The target was a BrnT family toxin from Methylobacterium terrae.

Target sequence: MGENETTEWADLKNARNVEQRGIDFADLADAFDGRFALVAEDSRQPYGERRFNMLVELGGVLLSITFTPRPPRNRIISARLASRKERRTYHARQQSS

Starting antibody Fv, numbered sequentially along each chain: VH: DVQLQESGPSLVKPSQTLSLTCSVTGDSVKINAWSWIRKFPGNRLEYMGFVWLKDRTVYNPSLKSRISITRDTSKNQYYLDLNSVTTEDTATYYCANLLGDYWGQGTLVTVSA VL: DIVLTQSPATLSVTPGNSVSLSCRASQSVDSNLHWYQQKSHESPRLLIKYASELESGIPSRFSGSGSGTDFTLSINSVETEDFGMYFCQQLDYVPFTFGGGTKLEIK

Backbone model:
């Protein structure tokens, strides 16, 4: 179980995400600092908890982060580079806001 | 505008460490993700690895025991160290940002006795 | 590692004709696939990002399509400056592998 001021995660899930995607959850705290982001609830499955997908720019790239609120933190479940559709949605909303 | 330029030796002896520098202007090495890629004779490209947020590195597993990518934000440079080279490491080495829209000119490194 | 298989290995074309270059991934990479052109003695030049987004400054005769495992780079009315090597790269799973390339040459 890893954590910082704003985020937490299961160490096994983080190790898989680093191995597969090259993204370490420990580096994602700034995604939750109030910067522009698009958040949508993920209802694709009955997860037994509320899950959200966040599109956010961090480190010069647009990320798609899956998390669940666990106040006072957010539990990160996965993170990857955003897809083309996600990029289009993010930039369209950023321009209209 | 962003510019990248590789520098370092063009000839390295087997078993030595290949060390290259990428100088970046027009962007900050602290903020973005920065890669090393090499092109072998015969036009094969190999992604070597990158350095990103908080000096985290991601390496190609084929190189994991030999590769180190680091950066110096005060000089706006990042570096490649490849240990224990052989003639099979002869290639043109490129620095580039992660998303691939900026590349250096490339530097040919020959590994030869 | 995700293997990207480019075909054909060499494509000979008369200027003015249109061509399509193929890149097939060994597993889905969603839309995280880029296309590069590399001419002799030059660095790779990004043409298409995220499978279908034309990079700024690239002529509109270039286009990309596909998602998942099958991707195509199309060149409408090939010009003489288009001859050279073309590579695909995936950025979905580390290591961010490249295809073996397609050489586009004058017929």
């Amino acid at each position: 179980m890893g954590e910082n001021e704003t985020t937490e995660w299961a160490d096994l899930k983080n190790a898989r995400n680093v191995e597969q995607r090259g993204i370490d959850f420990a580096d994602l705290a700034d995604a939750f600092d109030g910067r522009f982001a698009l958040v949508a609830e993920d209802s694709r499955q009955p997860y037994g908890e509320r899950r959200f997908n966040m599109l956010v720019e961090l480190g010069g790239v647009l990320l798609s982060i899956t998390f669940t609120p666990r106040p006072p933190r957010n539990r990160i479940i996965s993170a990857r580079l955003a897809s083309r559709k996600e990029r289009r949605t993010y930039h369209a909303r950023q321009q209209s806001s | 505008d962003v510019q990248l330029q590789e520098s370092g030796p063009s000839l390295v002896k087997p078993s030595q460490t290949l060390s290259l520098t990428c100088s970046v202007t027009g962007d900050s090495v602290k903020i973005n993700a920065w890669s090393w890629i090499r092109k072998f004779p015969g036009n094969r490209l190999e992604y070597m690895g990158f350095v990103w947020l908080k000096d985290r590195t991601v390496y190609n597993p084929s190189l994991k025991s030999r590769i180190s990518i680091t950066r110096d934000t005060s000089k706006n440079q990042y570096y490649l160290d490849l240990n224990s080279v052989t003639t099979e490491d002869t290639a043109t080495y490129y620095c580039a940002n992660l998303l691939g829209d900026y590349w250096g000119q490339g530097t040919l490194v020959t590994v030869s006795a | 590692d995700i293997v990207l298989t480019q075909s054909p290995a060499t494509l000979s074309v008369t200027p003015g004709n249109s061509v399509s270059l193929s890149c097939r991934a060994s597993q889905s990479v969603d839309s995280n696939l880029h296309w590069y052109q590399q001419k002799s003695h030059e660095s790779p030049r990004l043409l298409i990002k995220y499978a279908s987004e034309l990079e700024s400054g690239i002529p509109s005769r270039f286009s990309g399509s596909g998602s998942g495992t099958d991707f195509t780079l199309s060149i409408n009315s090939v010009e003489t400056e288009d001859f050279g090597m073309y590579f695909c790269q995936q950025l979905d799973y580390v290591p961010f592998t490249f295809g073996g390339g397609t050489k586009l040459e004058i017929k």

All structures and outcomes described here were predicted by computation, and none was measured in an experiment.

The first variant changed VH tryptophan 52 to serine in CDR-H2. The tryptophan lay against target Ile23, Val61 and Leu63 and hydrogen-bonded to the backbone of Gly59. This variant was predicted to bind far worse, and it could not be placed reliably on the target. Serine was probably too small and polar to cover that hydrophobic patch.

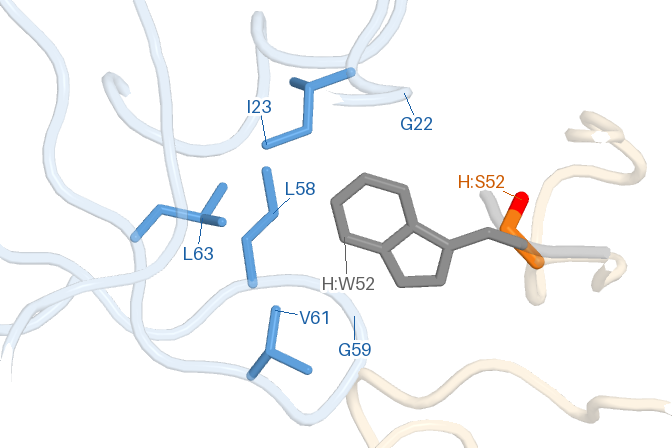
VH tryptophan 52 to serine, overlaid on the earlier pose near target Ile23, Gly59, Val61 and Leu63, with the old side chain gray, the new one orange and the target blue. Dashes in these pictures mark polar contacts in a single prediction; the text follows the consensus of the predictions, so the two can differ.

In CDR-H1, VH asparagine 32 was changed to serine. The asparagine only grazed target Gly59 and Gly60. Predicted binding was essentially unchanged, so the starting design was retained. Serine still brushed Gly59, which suggested that either small polar residue could serve at this lightly engaged position.

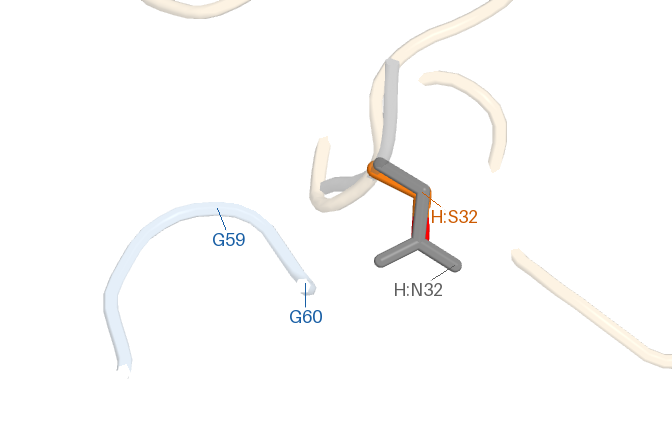
VH asparagine 32 to serine, beside target Gly59 and Gly60.

Next came VL leucine 91 to lysine, at a CDR-L3 position in faint contact with target Leu81. The result was a large predicted loss, with no dependable binding arrangement. Placing a charge beside a hydrophobic target residue may have been costly, even though the original contact was slight.

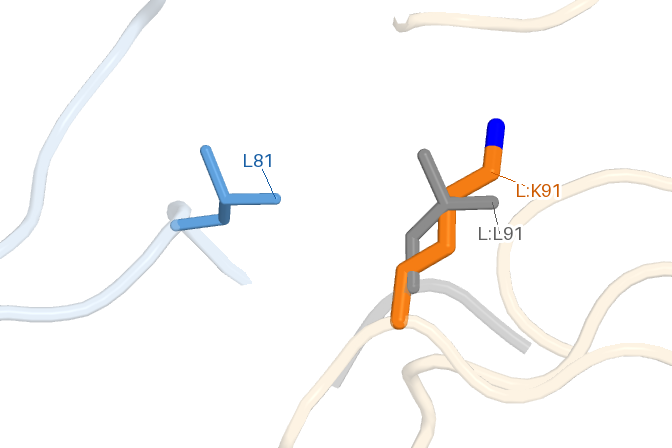
VL leucine 91 to lysine, with target Leu81.

In the same loop, VL tyrosine 93 was changed to serine. The tyrosine rested against target Gln20 and Arg21 and formed a hydrogen bond with the arginine. The variant was predicted to bind much worse, and its position on the target became uncertain. Serine also carries a hydroxyl, but it probably lacked the reach and broad surface that the ring offered these long side chains.

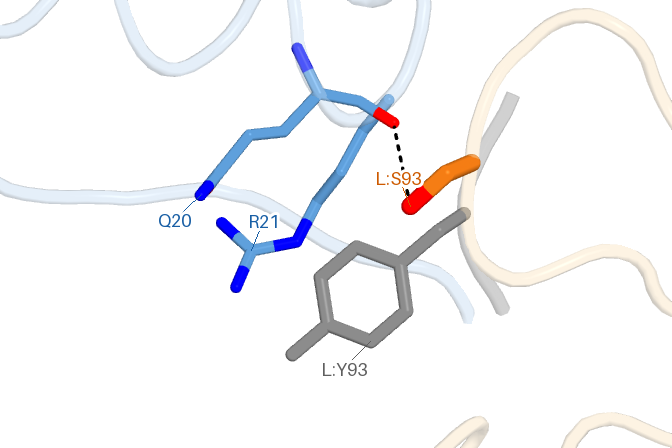
VL tyrosine 93 to serine, next to target Gln20 and Arg21.

Changing VH isoleucine 31 to lysine altered a CDR-H1 residue that just reached target Gly59 and Gly60. This variant was predicted to bind better and became the best design so far. The lysine touched the same glycines just as lightly, while VH Leu53 lost its packing against target Leu58 and Gly59. These contacts did not explain the gain, though lysine may have suited a partly exposed position better than a hydrophobic residue did.

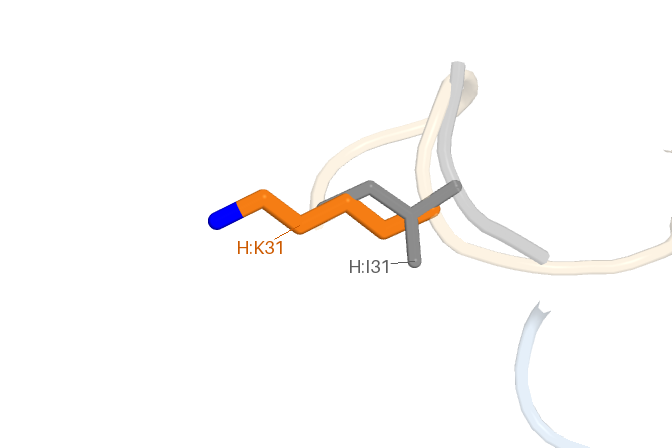
VH isoleucine 31 to lysine, with no target residue near enough to be drawn.

With VH Lys31 carried forward, VL serine 31 was changed to tyrosine in CDR-L1. The serine sat against target Arg84 and hydrogen-bonded to its backbone. A large predicted loss followed, and no convincing complex emerged. A short side chain that bonds to the target's backbone must lie close to it, so there may have been too little room for a ring.

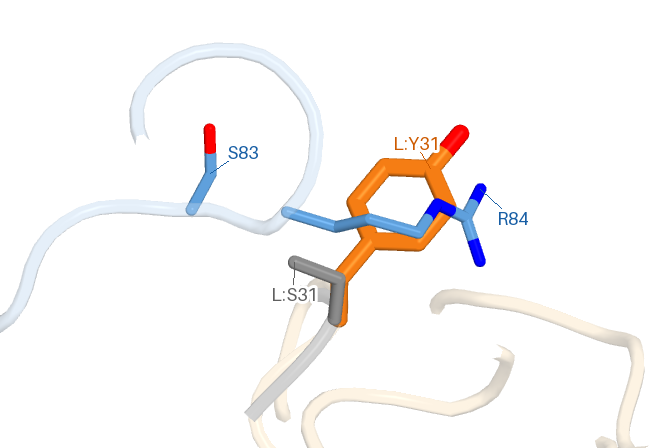
VL serine 31 to tyrosine, overlaid on the earlier pose beside target Ser83 and Arg84.

Another variant changed VH tryptophan 52 to phenylalanine. The tryptophan still contacted target Ile23, Val61 and Leu63 and bonded to the Gly59 backbone. The change brought a predicted gain and was kept alongside VH Lys31.

Phenylalanine packed against target Gly59 and Val61. Around it, VH Asn32 gained a backbone hydrogen bond with target Gly59, VH Leu53 regained target Leu58, and VH Leu98 met target Leu81. Meanwhile, VH Leu99 lost its packing with target Val61, and VL Ser31 lost its bond to target Arg84. Taken with the serine result, this suggested that a hydrophobic ring mattered more than tryptophan's hydrogen bond, and that a smaller ring let neighboring residues settle closer.

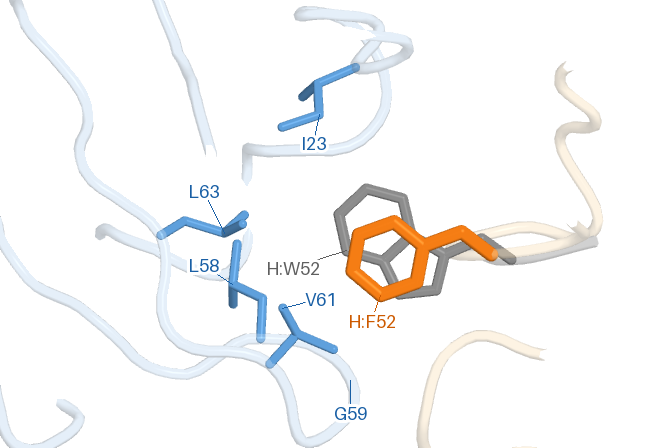
VH tryptophan 52 to phenylalanine, among target Ile23, Leu58, Gly59, Val61 and Leu63.

VL serine 31, now only skimming target Arg84, was then changed to asparagine. The variant was predicted to bind far worse than the best design so far. Asparagine found no consistent contact, the antibody shifted, and VL Tyr93 lost both its packing and its hydrogen bond with target Arg21. Even a modest increase in size here seemed able to disturb another loop's contacts.

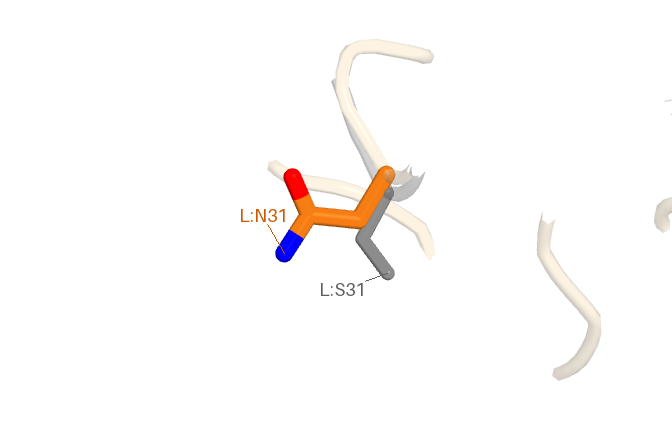
VL serine 31 to asparagine, with the earlier antibody overlaid on the new pose and no target residue close enough to show.

In CDR-H2, VH leucine 53 was changed to arginine. The leucine lay against target Asp27 and Leu58. The predicted loss was large, and the variant had no reliable placement. Although arginine could in principle pair with Asp27, its long, charged side chain probably fitted poorly beside the hydrophobic Leu58.

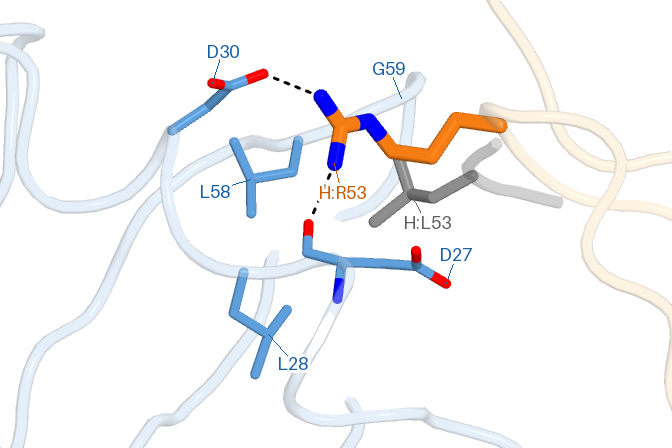
VH leucine 53 to arginine, near target Asp27, Asp30 and Leu58.

VL serine 52 to tyrosine replaced a CDR-L2 residue that hydrogen-bonded to target Arg84. This variant was predicted to bind much worse. Tyrosine leaned on Arg84 without making the bond. Across the interface, VH Lys31 gained a backbone hydrogen bond with target Gly60, but VH Asn32 lost its bond to target Gly59 and VH Leu98 its packing with target Leu81. The added bulk apparently could not replace a short, well-placed polar contact.

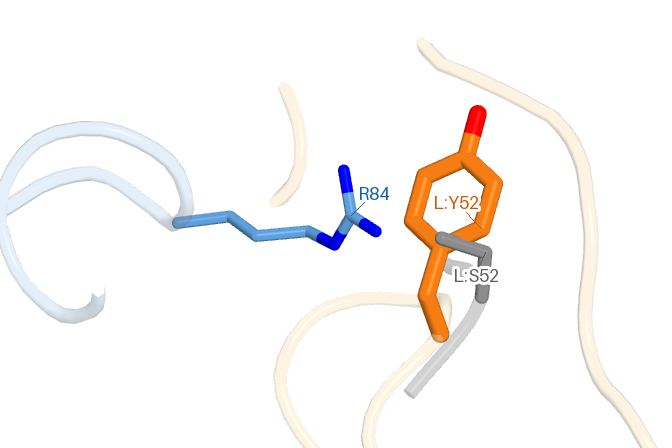
VL serine 52 to tyrosine, with target Arg84.

Nearby, VL tyrosine 50 was changed to glutamate. Its ring had packed against target Arg84 and Arg87. The outcome was a large predicted loss. Glutamate contacted target Ser83 and Arg84 and bonded to the Arg84 backbone, and VL Glu53 also met Arg84. However, the packing of position 50 against Arg87 disappeared, and VL Tyr93 lost its hold on target Arg21. Arginines often lie favorably against aromatic rings, and here that surface seemed more valuable than an opposite charge.

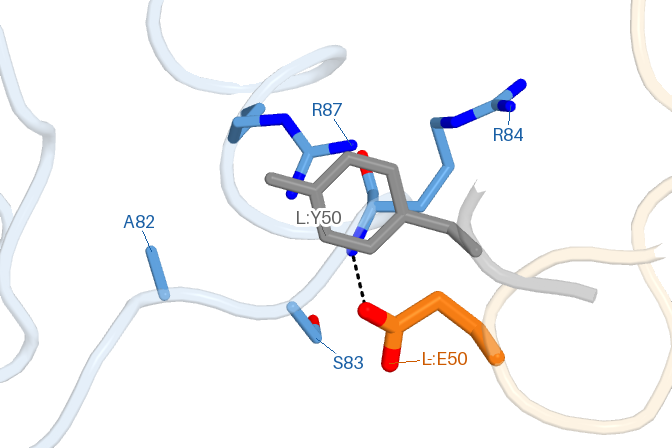
VL tyrosine 50 to glutamate, beside target Ser83, Arg84 and Arg87.

The next change was VL asparagine 32 to leucine, in CDR-L1, where the asparagine made glancing contact with target Ala82 and Ser83. Predicted to bind better, this variant became the best design so far, adding VL Leu32 to VH Lys31 and Phe52.

The leucine packed against target Leu81. VL Ser31 recovered its packing and hydrogen bond with target Arg84, and VH Lys54 formed a salt bridge with target Asp30. In exchange, VH Asn32 gave up its bond to target Gly59, and VH Leu98 its packing with Leu81. The gain plausibly came from replacing an underused polar group with a hydrophobic partner for Leu81, helped by the polar contacts that followed.

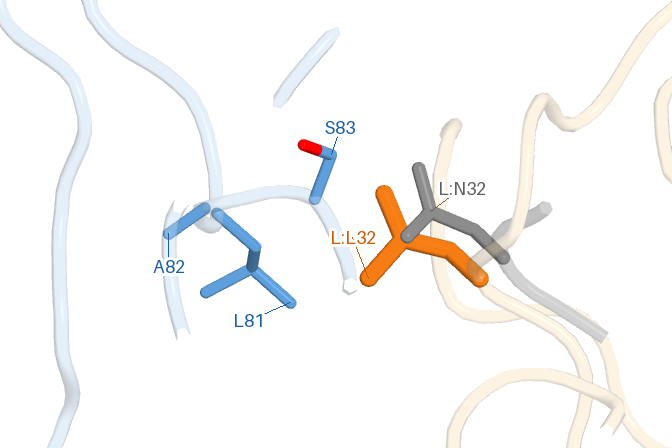
VL asparagine 32 to leucine, near target Leu81, Ala82 and Ser83.

On that design, VH leucine 53, still against target Asp27 and Leu58, was changed to phenylalanine. A large predicted loss resulted. The ring kept both contacts and added target Gly59, but VH Phe52 lost its packing with target Gly59 and Val61, as did VH Lys54 with Asp27. The larger residue probably made its extra contact by displacing its neighbors.

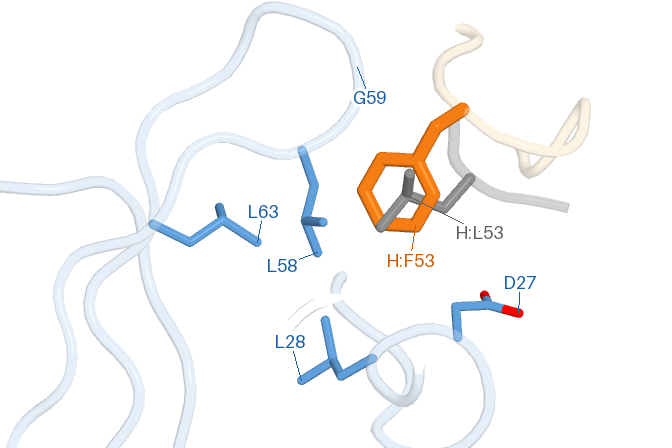
VH leucine 53 to phenylalanine, among target Asp27, Leu58 and Gly59.

VL leucine 91, which still only brushed target Leu81, was changed to proline. The variant was predicted to bind far worse. Proline packed more fully against Leu81, VH Asn32 and Ala33 bonded to the target backbone at Gly60 and Gly59, and VL Ser52 packed against target Arg84. Yet VH Phe52 lost target Val61, and VH Leu53 and Lys54 lost their packing with target Asp27. Proline's constrained backbone may have reshaped CDR-L3 and altered how the whole antibody sat.

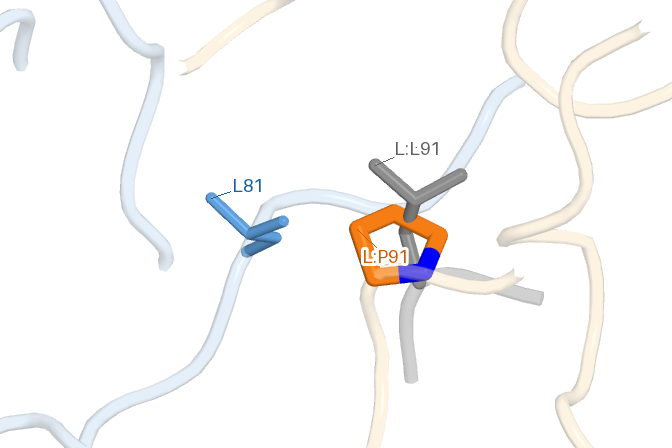
VL leucine 91 to proline, with target Leu81.

VL serine 31 to tyrosine was tried again, now beside VL Leu32. The serine once more touched target Arg84 and bonded to its backbone. The change gave a large predicted loss. Tyrosine lay against Arg84 without the bond, VL Tyr50 lost its own contacts with that arginine, and the salt bridge from VH Lys54 to target Asp30 broke, although VH Leu99 regained target Val61. Every replacement at this position pointed to a need for a small side chain.

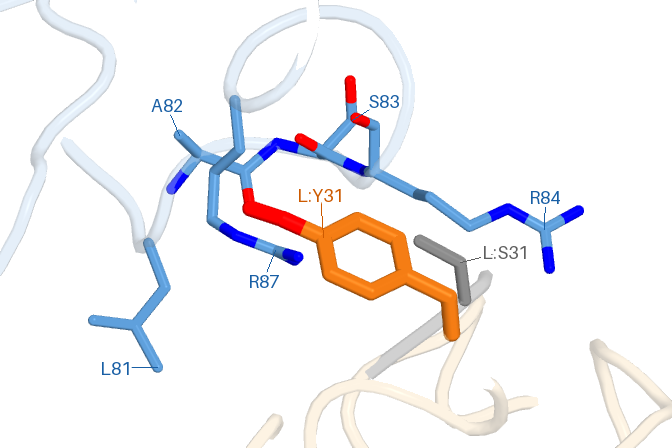
VL serine 31 to tyrosine, near target Leu81, Ser83, Arg84 and Arg87.

The best design overall combined VH isoleucine 31 to lysine, VH tryptophan 52 to phenylalanine and VL asparagine 32 to leucine. It was predicted to bind far better than the starting antibody, with a confidently modelled interface.

Final sequence: VH: DVQLQESGPSLVKPSQTLSLTCSVTGDSVKKNAWSWIRKFPGNRLEYMGFVFLKDRTVYNPSLKSRISITRDTSKNQYYLDLNSVTTEDTATYYCANLLGDYWGQGTLVTVSA VL: DIVLTQSPATLSVTPGNSVSLSCRASQSVDSLLHWYQQKSHESPRLLIKYASELESGIPSRFSGSGSGTDFTLSINSVETEDFGMYFCQQLDYVPFTFGGGTKLEIK

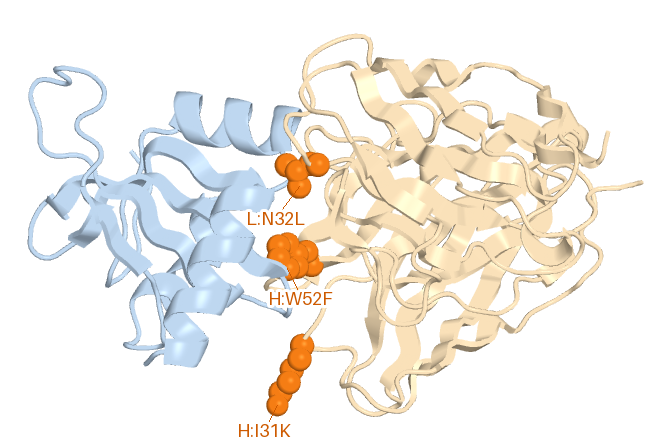
The whole final complex, with the target pale blue, the antibody pale orange and the changed side chains as orange spheres.

The predictions favored hydrophobic side chains of carefully matched size: VH Phe52 against target Gly59 and Val61, VH Leu53 against target Leu58, and VL Leu32 against target Leu81. They also preferred lysine to isoleucine at VH position 31, though its final bond to target Gly60 ran through the backbone. Around the target's arginines, they favored aromatic rings, with VL Tyr93 on Arg21 and VL Tyr50 on Arg84 and Arg87, and small hydrogen-bonding residues, with VL Ser31 and Ser52 at Arg84.

Modelled salt bridges joined VH Arg56 to target Asp24 and Asp27, VH Lys54 to target Asp30, VL Asp92 to target Arg21, and VL Glu53 to target Arg87, while VH Val58 and VL Val94 covered target Gly22. None of these antibody positions was varied. Among those that were, the predictions argued against removing the aromatic rings, enlarging the two serines or VH Leu53, and putting lysine or proline in place of VL Leu91.